# Swapping residues in a minibinder against an IS110 family transposase

The target was an IS110 family transposase from Bacillales.

Target sequence: MKDTIKYVGLDVSKEKIAVAIADEGRDEPRYWGMISNTPEAVKKLMKKLGNGENLRVCYEAGPTGYALYRLFLTLNIHCMVIAPSLIPKKPGERIKTDRRDSVRLAQLYRAG

Starting binder: GHPRRYMVVMHIPPNGSGGVEAAERFIRQLEAIIAKLPPEDRKEYEEAKEEAEEMLEYFRRNQ

Here is the predicted structure of the unmutated complex.
Amino acid sequence: MKDTIKYVGLDVSKEKIAVAIADEGRDEPRYWGMISNTPEAVKKLMKKLGNGENLRVCYEAGPTGYALYRLFLTLNIHCMVIAPSLIPKKPGERIKTDRRDSVRLAQLYRAG
Amino acid sequence: GHPRRYMVVMHIPPNGSGGVEAAERFIRQLEAIIAKLPPEDRKEYEEAKEEAEEMLEYFRRNQ
């Protein structure tokens, strides 16, 4: 059966979340896009991505991510919270870092 | 193996099992990072630690 794992990287801002997906295996991760930082938008995304048992979601710890792990617990989805990185951290300081960071998060989770 | 100084993670299983132990480990790892950083670089990690401490309290109350 085609119950492959999807590793989902979430780069969380106050109002938006940048989303990237790395399928189990060796294919290149893909940038999904931006969603609103709301429980409704996150639930809708998870449902669209498929069976929650095959979803592995990660995001960086911080004030804007506090509620996300609780949401994923209620959805029975595996969640990994990552310590902050020392790379440049705000989109306003660097070009399109939110997109790059979400892809990097998905890759890191899949790698192990 | 080699310690990875740039990536410390907390894995939260879907049923919340082991959440207290995971949070405690994450906090210890964050503390180790903070101890190696100059004060001007600690703020993000201290904020992450505060969030992890709230996670720990949540898991303790809901187990």

All structures and binding outcomes here were predicted by computation, and none was measured.

## H11T

H11, on the binder's strand, hydrogen-bonded to target H78. With H11T, predicted affinity was neither appreciably raised nor lowered, and the starting design remained the current lead. Threonine only grazed target C79, M80 and Y109, which suggested that the histidine's bond was dispensable.

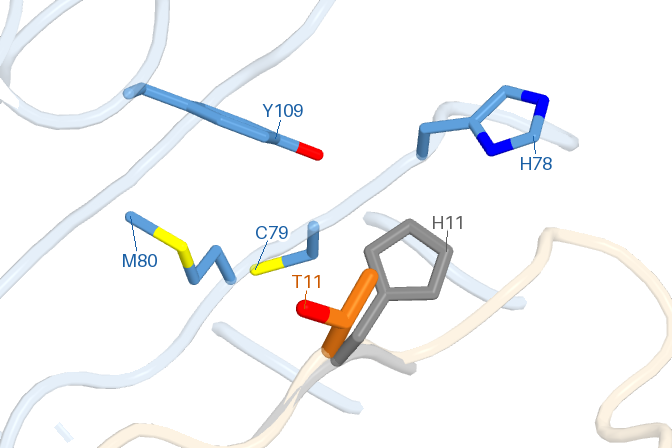
H11T, with the old side chain in gray, the new in orange, and target H78, C79, M80 and Y109 in blue. Here and below, any dashes link polar atoms that lie close in one sampled model; only those that persist from model to model count as bonds in the text.

## F26M

F26, in the binder's first helix, lay against target V81 and A83. Introducing F26M brought a decline in predicted binding, and the swap was dropped. The candidate could not be placed reliably on the target. A flexible methionine may have filled this nonpolar space less well than a rigid ring.

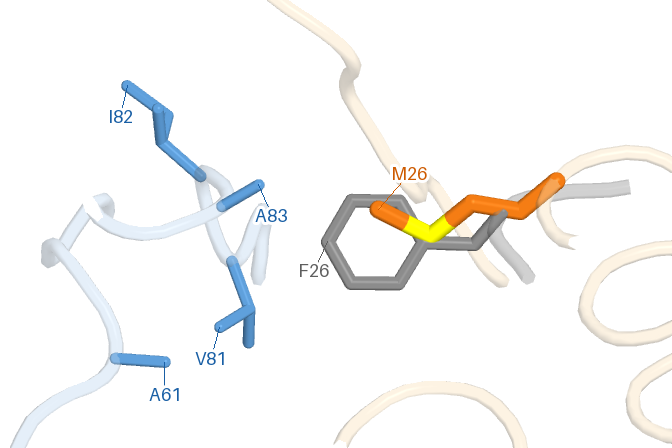
F26M beside target A61, V81, I82 and A83.

## E44R

E44, in the binder's second helix, touched target P84 and sat near the like charge of target E60. The E44R candidate was predicted to bind about as well as the current lead and was not kept. Arginine retained the P84 contact, formed a salt bridge with E60 and hydrogen-bonded to the target's S85 backbone. The cost of shedding water and immobilizing a long side chain may have offset these gains.

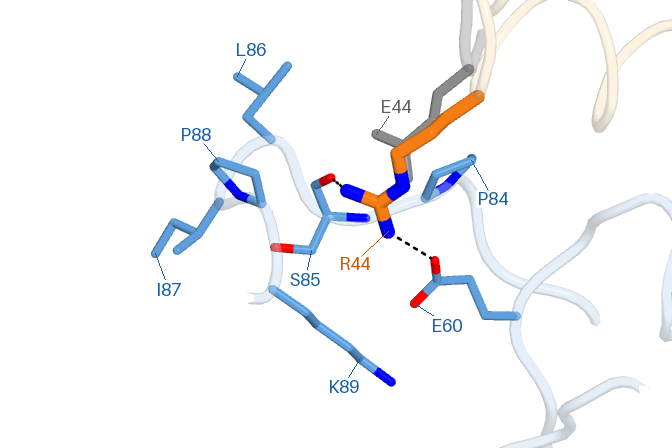
E44R with target E60, P84 and S85.

## V9T, H11E and P13N

On the binder's strand, V9 rested on target M80 and I82, and H11 bonded to target H78. The loop residue P13 brushed target L73. Together, V9T, H11E and P13N gave a predicted improvement, and this candidate became the current lead. T9 kept valine's partners, as suited its similar branched shape. E11 leaned on target M80, and N13 lightly touched target L73 and H78. No single swap could be credited.

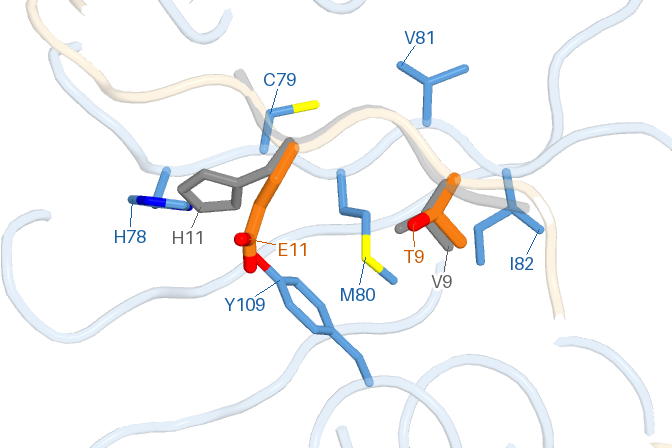
H11E and V9T with target H78, M80, I82 and Y109.

## P14W and E51T

The binder's loop residue P14 nestled against target N76, I77 and H78, while E51, in the second helix, skimmed target Y59, A61 and G62. With P14W and E51T, modelled engagement waned, so neither was retained. Tryptophan kept proline's partners and added a backbone hydrogen bond to H78, and threonine met target Y66. However, binder Y58 and F59 lost target L73, and binder E11 lost target M80. Either swap might have disturbed the fit.

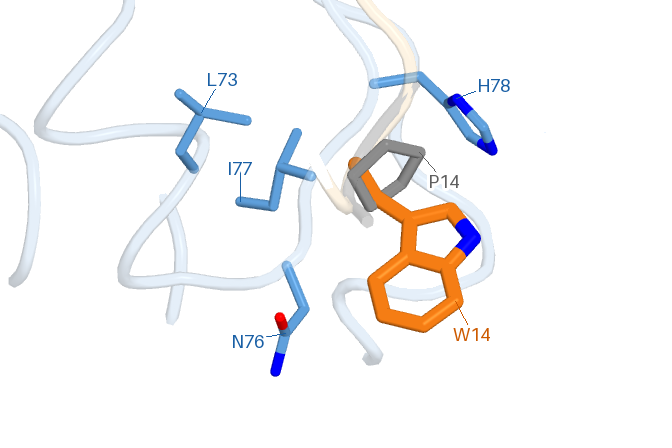
P14W beside target L73, N76, I77 and H78.

## M10I

M10, on the binder's strand, paired with target V81 through a backbone hydrogen bond. M10I raised predicted affinity and was carried forward. Isoleucine preserved that bond and added side-chain contact with V81, while binder E11 gained contact with target Y109. Beta-branched residues favor strands, so isoleucine probably steadied the pairing while covering a hydrophobic neighbor.

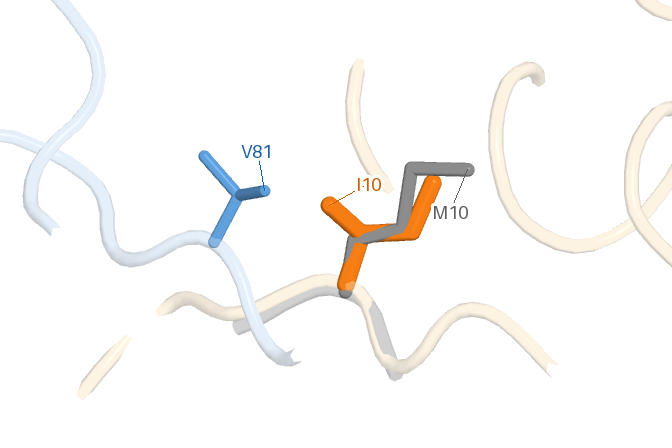
M10I next to target V81.

## Y45L

Y45, in the binder's second helix, covered target P84 and L86 and hydrogen-bonded to the target backbone from P84 to L86. Introducing Y45L reduced predicted binding, leaving the current lead in place. Leucine still touched both residues but made no such bonds, and binder I10 and M55 lost side-chain contact with target V81. Its short, forked shape may have seated the helix less well.

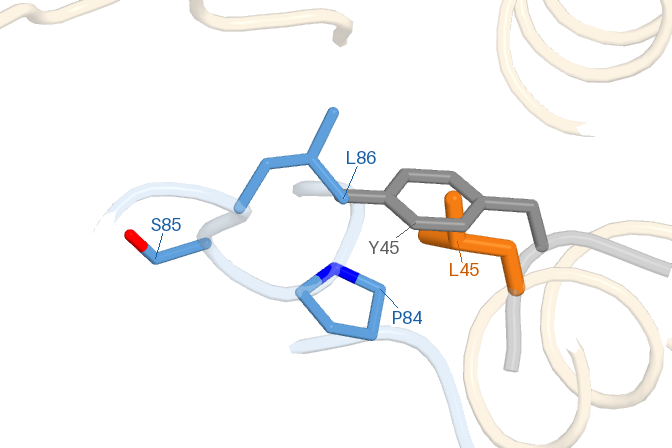
Y45L with target P84, S85 and L86.

## E11R and E44V

Binder E11 now touched and hydrogen-bonded to target Y109, and binder E44 rested on target P84. The candidate carrying E11R and E44V was the weaker predicted binder and was set aside. Arginine contacted target M80 and Y109 but bonded to the target's G112 backbone instead, while valine stayed on P84. The lost Y109 bond or valine's poor fit to helices could have been responsible.

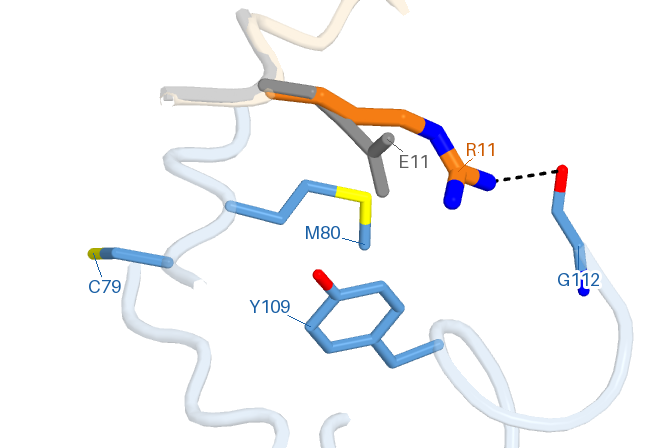
E11R among target C79, M80, Y109 and G112.

## H2I

H2, in the loop at the binder's N-terminus, had no lasting target contact. H2I was a predicted impairment and was discarded. Isoleucine likewise found no partner. Elsewhere, binder E11 lost target Y109 and binder Y45 lost its bond to target L86, while binder A48 and E54 gained target A61 and Y69, respectively. How so remote a swap acted was unclear.

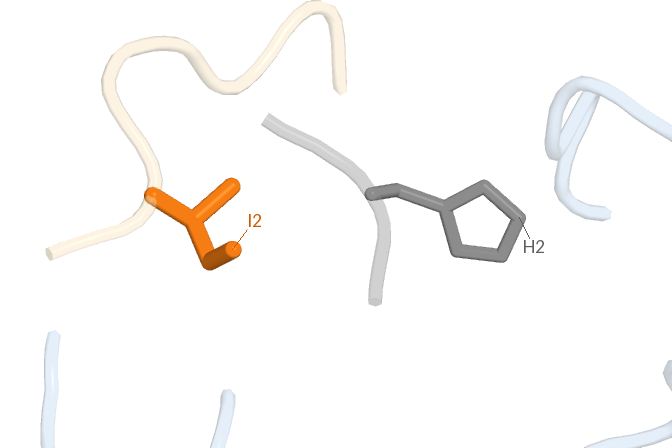
H2I, with the old binder laid onto the new pose and no target residue near enough to draw.

## H2E and T9V

Binder H2 lay clear of the target, while T9, on the strand, sat against target M80 and I82. With H2E and T9V, computed engagement fell sharply, and both were rejected. Glutamate made no stable contact, valine kept threonine's partners, and binder E11 again lost target Y109. These contacts did not explain so large a drop, nor which swap caused it.

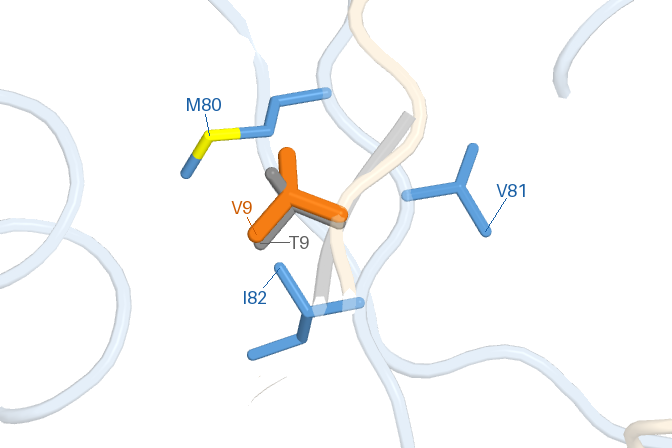
T9V with target M80, V81 and I82.

## G19N

G19, in the binder's first helix, had no consistent target partner. G19N raised predicted affinity, and the candidate became the current lead. Asparagine just reached target L73, which binder F59 ceased to contact. Replacing a flexible glycine may have steadied the helix, since the contacts alone offered little explanation.

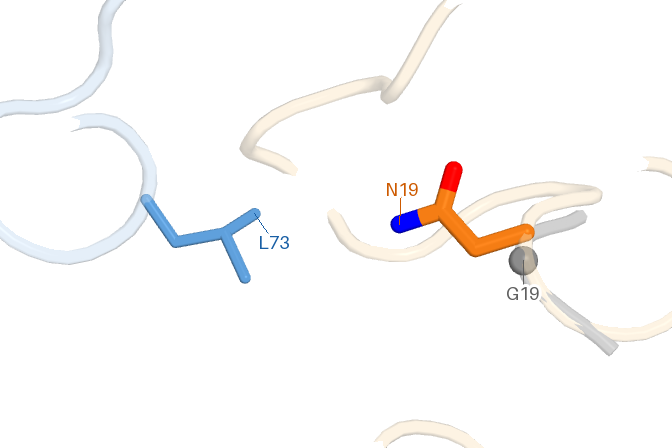
G19N near target L73.

## L30V

L30, also in the binder's first helix, made glancing contact with target A83. Introducing L30V lowered predicted binding, so leucine stayed. Valine touched A83 just as lightly. Being smaller and less suited to helices, it may have weakened the binder's own core.

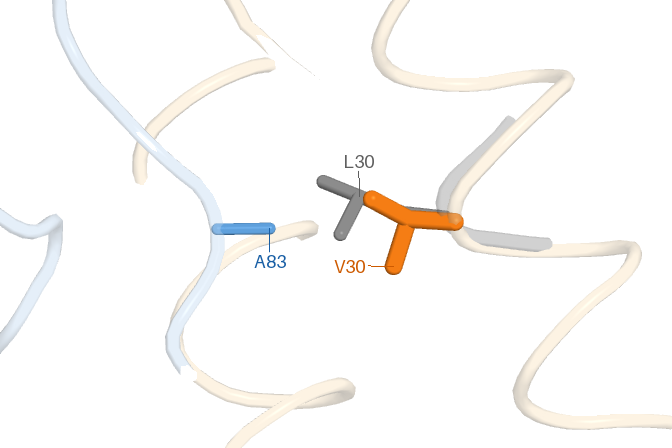
L30V near target A83, with the old binder laid onto the new pose.

## I10K

Binder I10 met target V81 through both backbone and side chain. The I10K candidate was by far the weaker predicted binder and was abandoned. No dependable bound arrangement emerged. Methionine had been tolerated and isoleucine favored here, so the likely problem was a charge placed in hydrophobic surroundings.

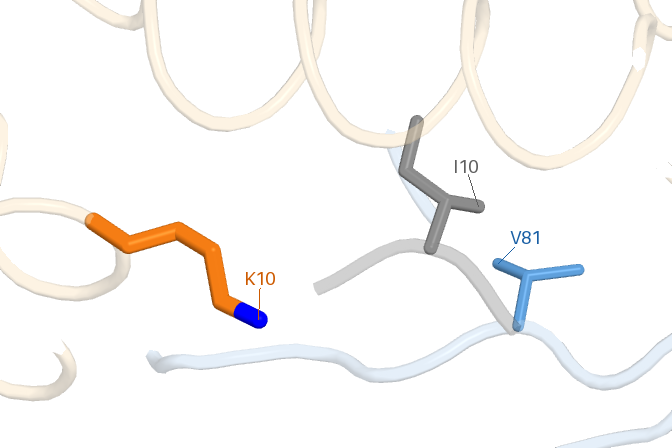
I10K beside target V81, with the variant laid onto the earlier design's pose.

## Y45F and E47Q

In the binder's second helix, Y45 lay over target P84 and L86 and bonded to the target's S85 backbone, while E47 touched target P63. Y45F with E47Q was a probable wash in predicted binding, and the current lead stood. Both new residues kept the nonpolar contacts, though phenylalanine lost the hydrogen bond. Neither the hydroxyl nor the charge appeared essential, unless their effects cancelled.

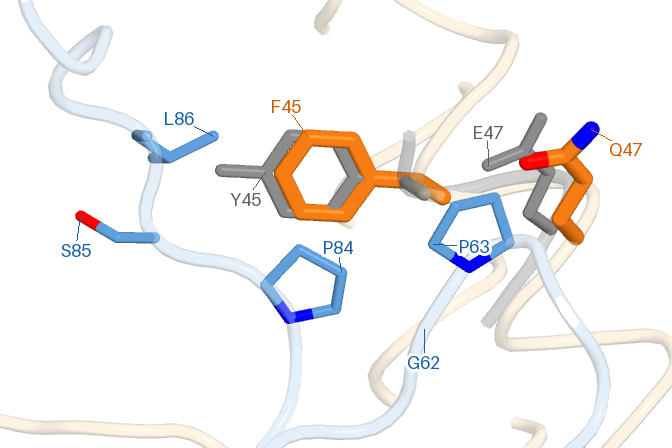
Y45F and E47Q with target P63, P84, S85 and L86.

## Y45M

Binder Y45 still covered target P84 and L86 and bonded to target S85. With Y45M, modelled engagement persisted essentially unchanged, and tyrosine was retained. Methionine touched P84 and L86 without the bond. Because leucine had fared worse while phenylalanine and methionine held level, reach and shape seemed to matter more than hydrogen bonding.

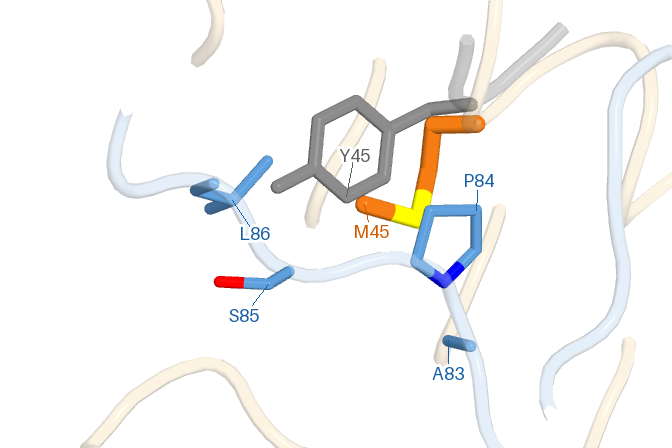
Y45M with target A83, P84, S85 and L86.

## M7P and E44P

M7, in the loop before the binder's strand, contacted target L108, and binder E44 touched target P84 near the negative charge of target E60. M7P with E44P raised predicted affinity, and both were kept. Each proline preserved the nonpolar contact. Binder E51 gained a bond to the target's A67 backbone, while binder F26 lost target A83 and binder Y45 lost its S85 bond. Backbone stiffening may have helped. Relief of charge repulsion seemed insufficient alone, since E44R had brought no gain.

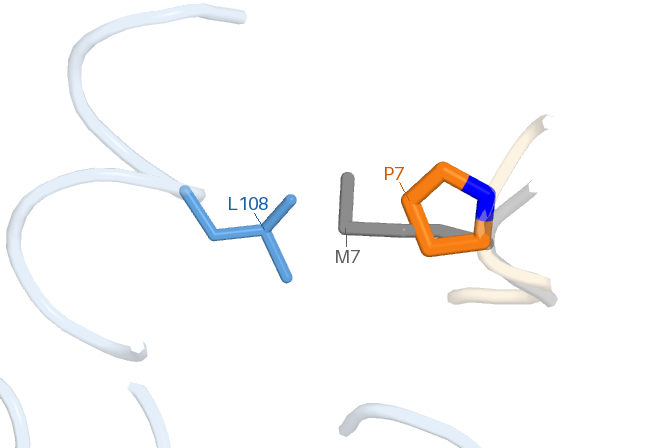
M7P against target L108.

## The final design

This last candidate was the best overall, with a confidently modelled interface and far better predicted binding than the start. It carried M7P, V9T, M10I, H11E, P13N, G19N and E44P.

Final binder: GHPRRYPVTIEINPNGSGNVEAAERFIRQLEAIIAKLPPEDRKPYEEAKEEAEEMLEYFRRNQ

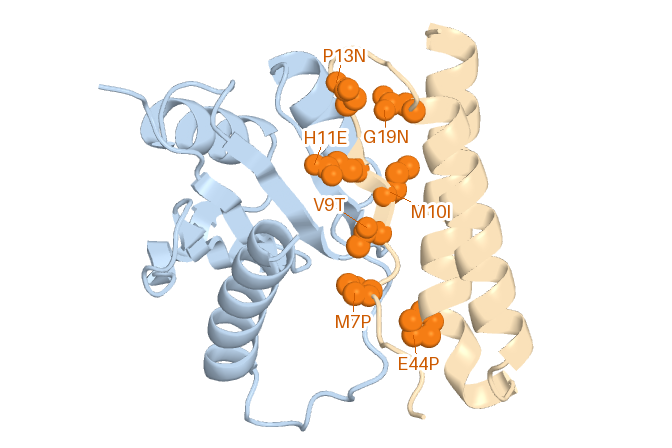
The final complex, with the target in pale blue, the binder in pale orange and the changed side chains as orange spheres.

## What the predictions favored for this target

The predictions favored pairing the backbone of binder positions 8, 10 and 12 with target A83, V81 and C79. Position 10 did best with a branched hydrophobic side chain, and I12 covered target Y69 and L73. Between them, polar E11 bonded to target Y109, while T9 rested on target M80 and I82. Prolines at binder positions 7 and 14 flanked the strand, meeting target L108 and N76 to H78.

The binder's second helix supplied the other main surface. P44, Y45 and A48 gathered around target P84, with position 45 suited to an aromatic or long nonpolar side chain. Binder M55, Y58 and F59 covered target Y69, and binder E51 and E54 added polar bonds, including a salt bridge from E54 to target R70. The first helix did better with F26, L30 and N19 than with the alternatives tried.

The predictions argued most strongly against lysine at binder position 10 and the H2E and T9V pair. They also disfavored leucine at 45, isoleucine at 2, P14W with E51T, and E11R with E44V. An added salt bridge or hydrogen bond did not by itself ensure better predicted binding.